User: An arginine on a strand of SirA, the sporulation inhibitor of replication protein from Virgibacillus, meets several residues of this nanobody's CDR3.

Target: MDAYSIYWIKEEVAAHYFHKSNLLYHFFKDYRNDLSNDILKKQFNYITRSFPESRLISHIKNYYNNAFMLQFNGSQLIIHQKKTYISLHMDEKQLKFRCNSLQDAEEILFPMLRSFHSNLFITGRNVNNFGWISPIITSNHGNQSEQVLYSFL

Starting binder: QLQLVESGGGLVQAGGSMRLSCAASGTFIPIVMGWHRQAPGKQRELVARIVGDNTYYDDSVKGRFTISRDNTKNTVYLQMNSLKVEDTAVYYCAAFARRSGGDWDDYRDYWGQGTQVTVSS

Predicted structure:
Amino acid sequence: MDAYSIYWIKEEVAAHYFHKSNLLYHFFKDYRNDLSNDILKKQFNYITRSFPESRLISHIKNYYNNAFMLQFNGSQLIIHQKKTYISLHMDEKQLKFRCNSLQDAEEILFPMLRSFHSNLFITGRNVNNFGWISPIITSNHGNQSEQVLYSFL
Amino acid sequence: QLQLVESGGGLVQAGGSMRLSCAASGTFIPIVMGWHRQAPGKQRELVARIVGDNTYYDDSVKGRFTISRDNTKNTVYLQMNSLKVEDTAVYYCAAFARRSGGDWDDYRDYWGQGTQVTVSS
Repeated sequence: MDAYSIYWIKEEVAAHYFHKSNLLYHFFKDYRNDLSNDILKKQFNYITRSFPESRLISHIKNYYNNAFMLQFNGSQLIIHQKKTYISLHMDEKQLKFRCNSLQDAEEILFPMLRSFHSNLFITGRNVNNFGWISPIITSNHGNQSEQVLYSFL
Repeated sequence: QLQLVESGGGLVQAGGSMRLSCAASGTFIPIVMGWHRQAPGKQRELVARIVGDNTYYDDSVKGRFTISRDNTKNTVYLQMNSLKVEDTAVYYCAAFARRSGGDWDDYRDYWGQGTQVTVSS
């Protein structure tokens, strides 16, 4: 299964970097590779929001209907529908998930996350994929369609 | 290190019953456990899965097969009733698990070697 991190980006920061997603990806990659770096740690705390776990759990329980099965084990959750499943781990400053494909994540996980909040940024941990989970509505100045995330994932 | 070992396969007449067992080493912590099967010339397919108290069954086996687990033994079972010739396959135990002492980054998919189930008419 492929592994991903999801960061909740502060609105001001997201507004500055929505066209610069590769720079944001390289920042998170550098941060993960040097956890003892006080400069990177301060920058990470500045650009990210904390996930409110209890609010997120309530949102998840309300979002999924009887076609899905949810299994919570502390901060871990298995979301499964028929033969597919997604493993999700909830930390304060990131969500981590594993999936067999991003198509499964798009079918099972991403619609729920889009309804939770905007400015969620995904980075691959063992794959070189990244992008915004929410659609980005852009002008005709040279950006892609509002589904730019799909072109990177 | 981590091993899944299936047992209980063999030959059975149509309409009969069989119970498969899958034992896991005591050094892992499973979240998802299940059974897959592969018939000759066919692709491997999910038969049943258990996550906590939640179960899933393929439509072809629903009402005939029951997946269960013994949390104290890290063992998953597949009770197969009203067996049909179409159920003839190699049955694989599968788990999504981590080693004891690891974190969520250590979760992996693990597969058993498979056990043959042959249903004769």

How are substitutions judged?

Reply: Each design is compared with the template, the best so far. All structures and outcomes are computed predictions about the interface, not measurements.

User: Binder Val32 in CDR1 rests against target Ile78 and Tyr85. Gain, loss or no change from V32S?

Reply: A large predicted loss, with no reliable placement on SirA. Small, polar serine probably covers this hydrophobic patch poorly.

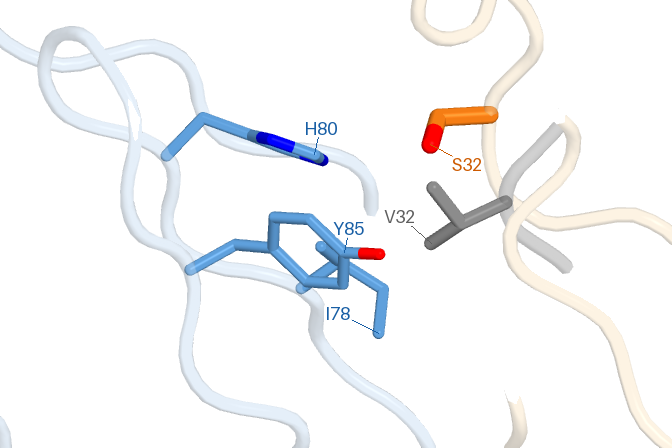
V32S, with the old side chain gray, the new one orange, and target Ile78, His80 and Tyr85 blue. Each close-up shows one of several predicted models, with close polar atoms joined by dashes; some don't hold up in repeat predictions, and the text doesn't count them.

User: Binder Tyr107 in CDR3 touches and hydrogen-bonds to target Gln76. Is the Y107Q design a stronger or weaker binder than the template?

Reply: Stronger, as predicted, and it becomes the template. Gln107 lies against that arginine, target Arg98. Binder Asp109 gains a hydrogen bond to the backbone of target Met1, while binder Val32 leaves target Ile78. A slimmer, flexible side chain may help the loop settle.

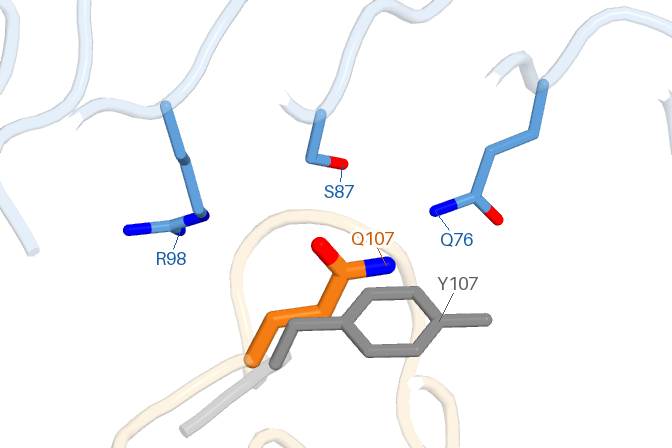
Y107Q near target Gln76, Ser87 and Arg98.

User: Binder Trp104 in CDR3 contacts target Ala3, His89, Lys96, Phe97 and Arg98. Would W104R make it bind any differently?

Reply: Yes, far more weakly in the prediction, which finds no convincing complex. Arginine removes a broad ring and probably meets repulsion from target Lys96 and Arg98.

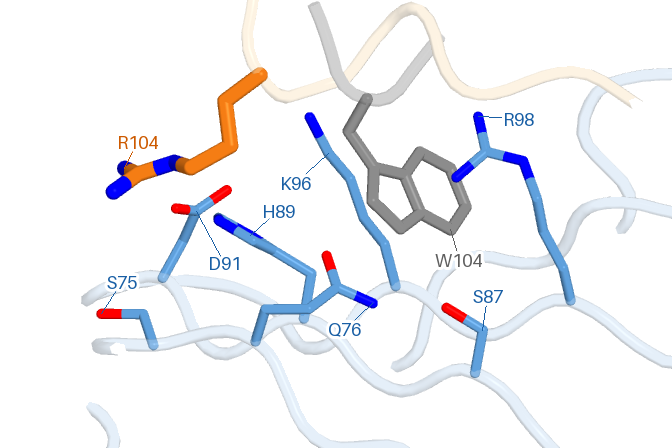
W104R near target His89, Lys96 and Arg98.

User: Binder Phe96 in CDR3 touches target Met1, Tyr85, Ser87 and Arg98. Does F96W enhance affinity over the template?

Reply: No, predicted affinity is greatly diminished, and the binding geometry is uncertain. The larger ring may not fit.

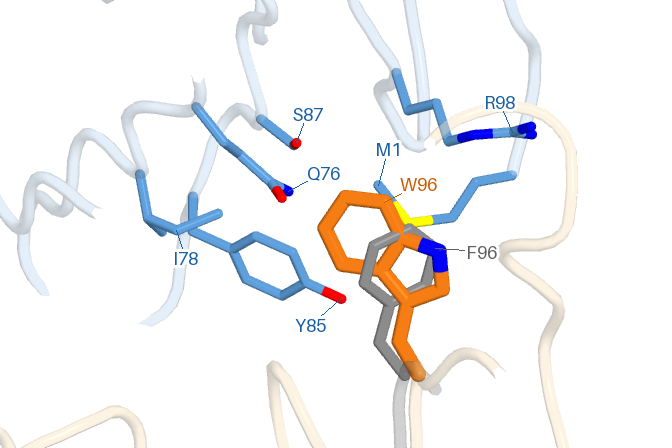
F96W near target Met1, Tyr85, Ser87 and Arg98.

User: Binder Tyr56 in CDR2 lies along target loop residues Lys82 and Lys83. Gain, loss or no change from Y56T?

Reply: A predicted loss. Threonine only grazes the lysines, although binder Asp58 gains a salt bridge to target Lys83 and binder Asp109 presses against target Met1. The ring probably covers the lysines' hydrocarbon stems better.

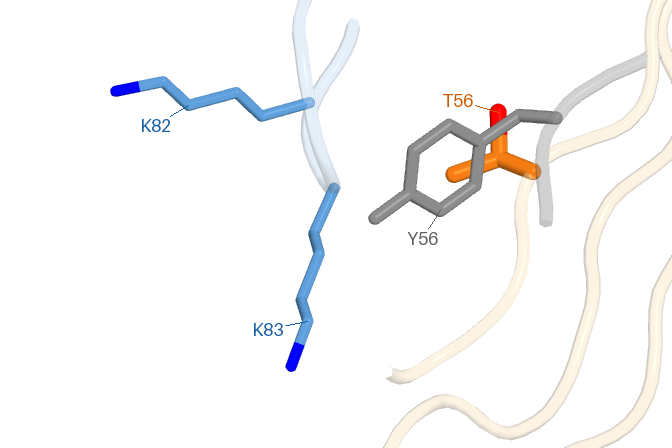
Y56T beside target Lys82 and Lys83.

User: Binder Gln107 leans on target Arg98. Is the Q107G design stronger or weaker?

Reply: Much weaker, as modelled, with no dependable bound arrangement. Glycine removes the side chain and may loosen CDR3.

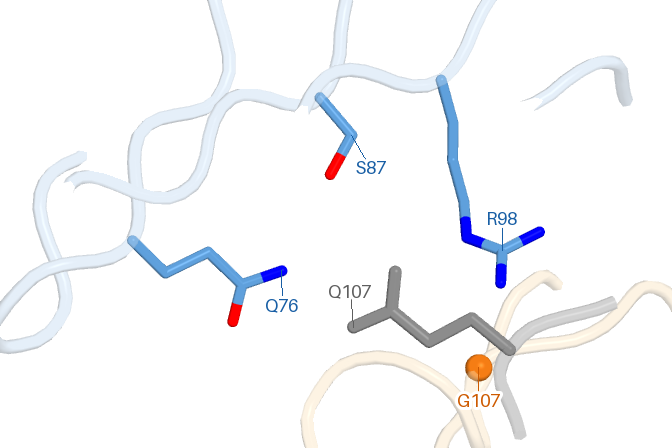
Q107G beside target Gln76, Ser87 and Arg98.

User: Binder Asp109 in CDR3 hydrogen-bonds to the backbone of target Met1. Would D109Y alter binding?

Reply: Yes, it is expected to be far weaker, and no trustworthy complex emerges. A bulky, neutral ring probably cannot replace a compact carboxylate here.

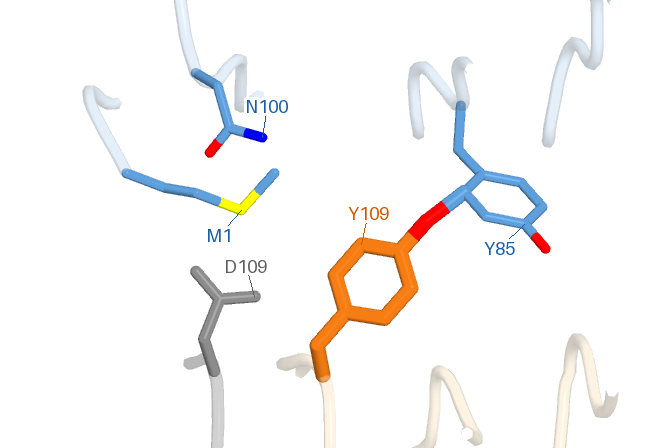
D109Y near target Met1, Tyr85 and Asn100.

User: Binder Asp105 in CDR3 makes a salt bridge with target Arg125 and a backbone hydrogen bond to target Arg98. Does D105P enhance affinity?

Reply: No, computed affinity falls sharply, leaving the binder's placement unresolved. Proline removes the negative charge and may distort the loop.

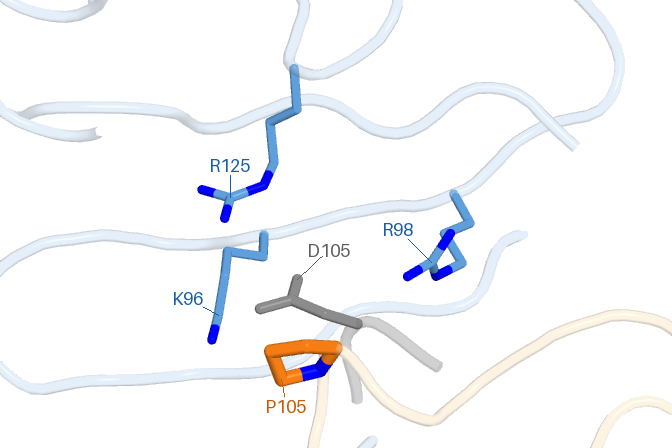
D105P near target Lys96, Arg98 and Arg125.

User: Binder Val51 in CDR2 touches target Gln71 and Ile78. Gain, loss or no change from V51I?

Reply: A predicted gain, so it joins Y107Q in the template. Ile51 contacts target His80 and Tyr85, and its backbone hydrogen-bonds to target Gln71, though binder Asn54 leaves target Met69. The extra carbon seems to extend its reach while preserving valine's branching next to the backbone.

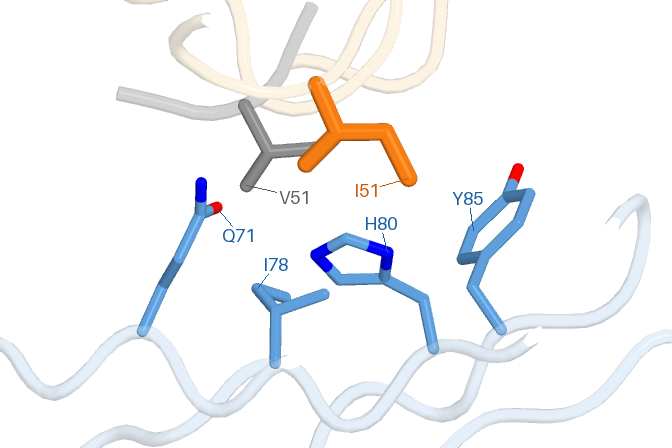
V51I among target Gln71, Ile78, His80 and Tyr85.

User: Back to binder Phe96, with its contacts to target Met1, Tyr85, Ser87 and Arg98. Is the F96V design stronger or weaker?

Reply: Stronger in the prediction, and it becomes the template. Valine itself hardly reaches the target. However, binder Asn54 regains target Met69 and hydrogen-bonds to target His80, and binder Trp104 reaches target Leu88. Binder Ile31 leaves target Ile78, and hydrogen bonds from binder Arg49 and Asp105 to target Lys82 and Arg98, respectively, disappear. Less bulk may let the neighbours seat better.

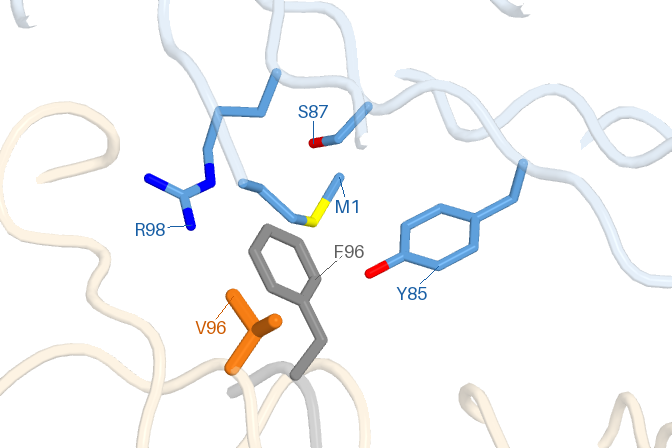
F96V near target Met1, Tyr85, Ser87 and Arg98.

User: Binder Gln107 now both touches target Arg98 and makes a backbone hydrogen bond to it. Does restoring tyrosine with Q107Y enhance affinity?

Reply: No, predicted affinity is diminished. Tyrosine keeps both interactions, and binder Ile31 and Arg49 recover contacts. But binder Trp104 loses a hydrogen bond to target Ser87, binder Asp105 its packing against target Lys96, and binder Asp109 a salt bridge to target Arg98. The ring may displace the rest of CDR3.

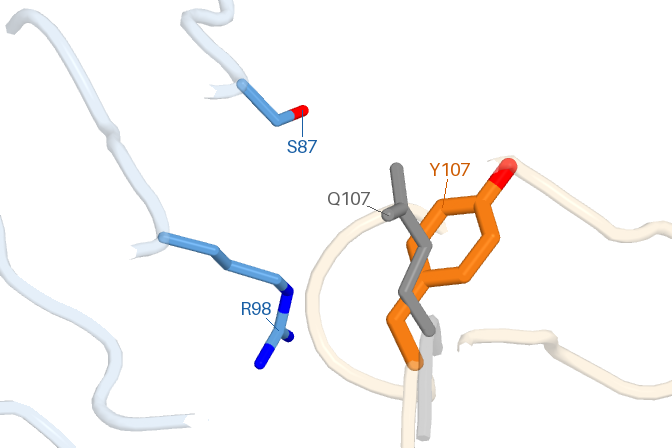
Q107Y beside target Ser87 and Arg98.

User: Binder Trp104 now contacts target Gln76, Ser87, Leu88, His89, Lys96, Phe97 and Arg98, hydrogen-bonding to the serine. Would W104R change binding on this template?

Reply: Yes, modelled binding is again far weaker, without a credible complex. Positive charge still appears ill suited to this basic surface.

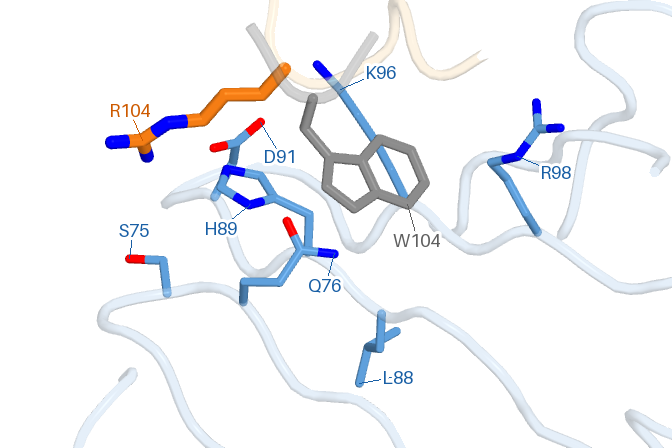
W104R near target Leu88, His89, Lys96 and Arg98.

User: Binder Ile51 now sits against target Ile78, His80 and Tyr85, with its backbone bonded to target Gln71. Gain, loss or no change from I51L?

Reply: A large predicted loss. Leucine touches target Gln71, Ile78 and His80 but loses Tyr85 and the hydrogen bond. Binder Arg49 regains its bond to target Lys82 but leaves target Tyr85, binder Asn54 leaves target Met69, and binder Asp109 loses its salt bridge. Since the two side chains are isomers, branching is the likely cause.

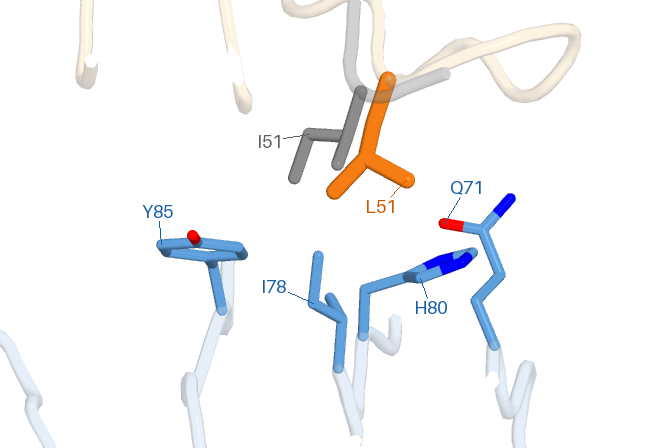
I51L among target Gln71, Ile78, His80 and Tyr85.

User: Binder Trp104 spans the target strands carrying His89 and Arg98. Is the W104D design stronger or weaker?

Reply: Far weaker, by prediction. Aspartate touches only target His89, forming a hydrogen bond, while binder Asp105 and Asp109 lose packing against target Lys96 and Met1, respectively. Complementary charge apparently cannot replace the ring's surface.

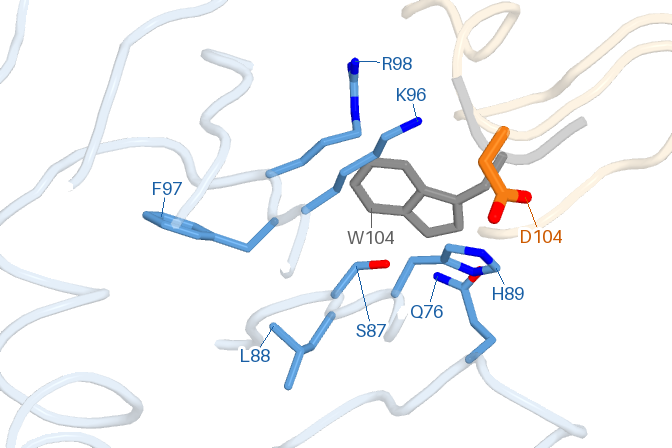
W104D near target Ser87, His89, Lys96 and Arg98.

User: Binder Trp104 also hydrogen-bonds to target Ser87. Does W104F enhance affinity?

Reply: No, expected affinity is much diminished. Phenylalanine contacts target Ala3, His89, Lys96, Phe97, Arg98 and Arg125, with a backbone hydrogen bond to Arg98, but misses Gln76, Ser87 and Leu88. Binder Asp105 loses target Lys96, and binder Gln107 its hydrogen bond. Tryptophan's size and ring NH may both matter.

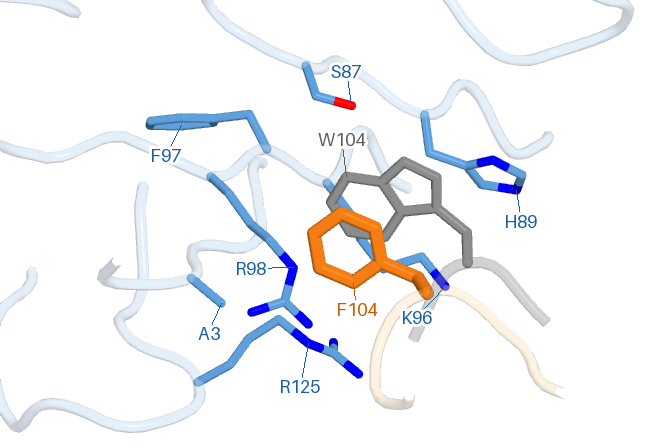
W104F near target Ala3, His89, Phe97 and Arg98.

User: Binder Tyr56 still rests on target Lys82 and Lys83. Would Y56F make it bind any differently?

Reply: No, predicted binding is essentially unchanged, so the template keeps tyrosine. Phenylalanine touches both lysines, suggesting that the ring matters more than the hydroxyl.

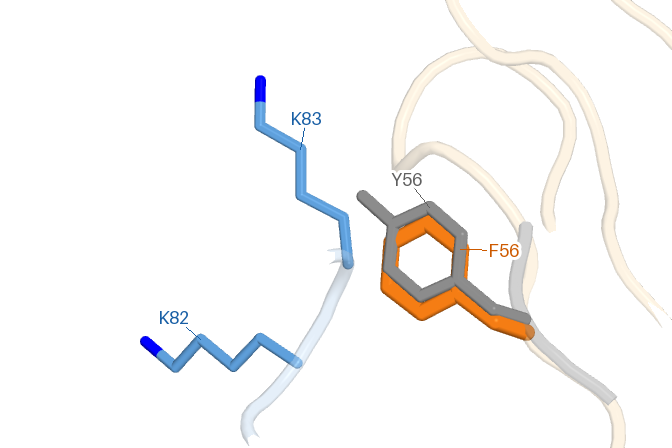
Y56F beside target Lys82 and Lys83.

User: Which design is best overall?

Reply: Y107Q+V51I+F96V is predicted to bind far better than the start, with moderate confidence in its modelled interface.

Final binder: QLQLVESGGGLVQAGGSMRLSCAASGTFIPIVMGWHRQAPGKQRELVARIIGDNTYYDDSVKGRFTISRDNTKNTVYLQMNSLKVEDTAVYYCAAVARRSGGDWDDQRDYWGQGTQVTVSS

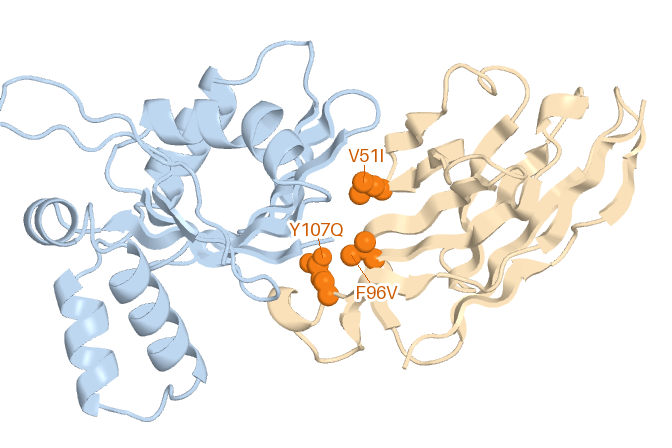
The final complex, with the target pale blue, the binder pale orange and side chains differing from the start as orange spheres.

User: What does this target want from a binder?

Reply: The predictions favor binder Trp104 spread across the target's strands, with acidic Asp105 and Asp109 meeting target Lys96, Arg125 and Arg98. Binder position 107 does better with glutamine than tyrosine or glycine, and position 96 with valine than an aromatic ring.

Around target Tyr85, they favor hydrophobic, beta-branched binder residues, Val32 and Ile51. Target Lys82 and Lys83 suit an aromatic ring at binder position 56.

In the binder, they argue against arginine, aspartate or even phenylalanine at 104, proline at 105, tyrosine at 109, serine at 32, leucine at 51 and threonine at 56.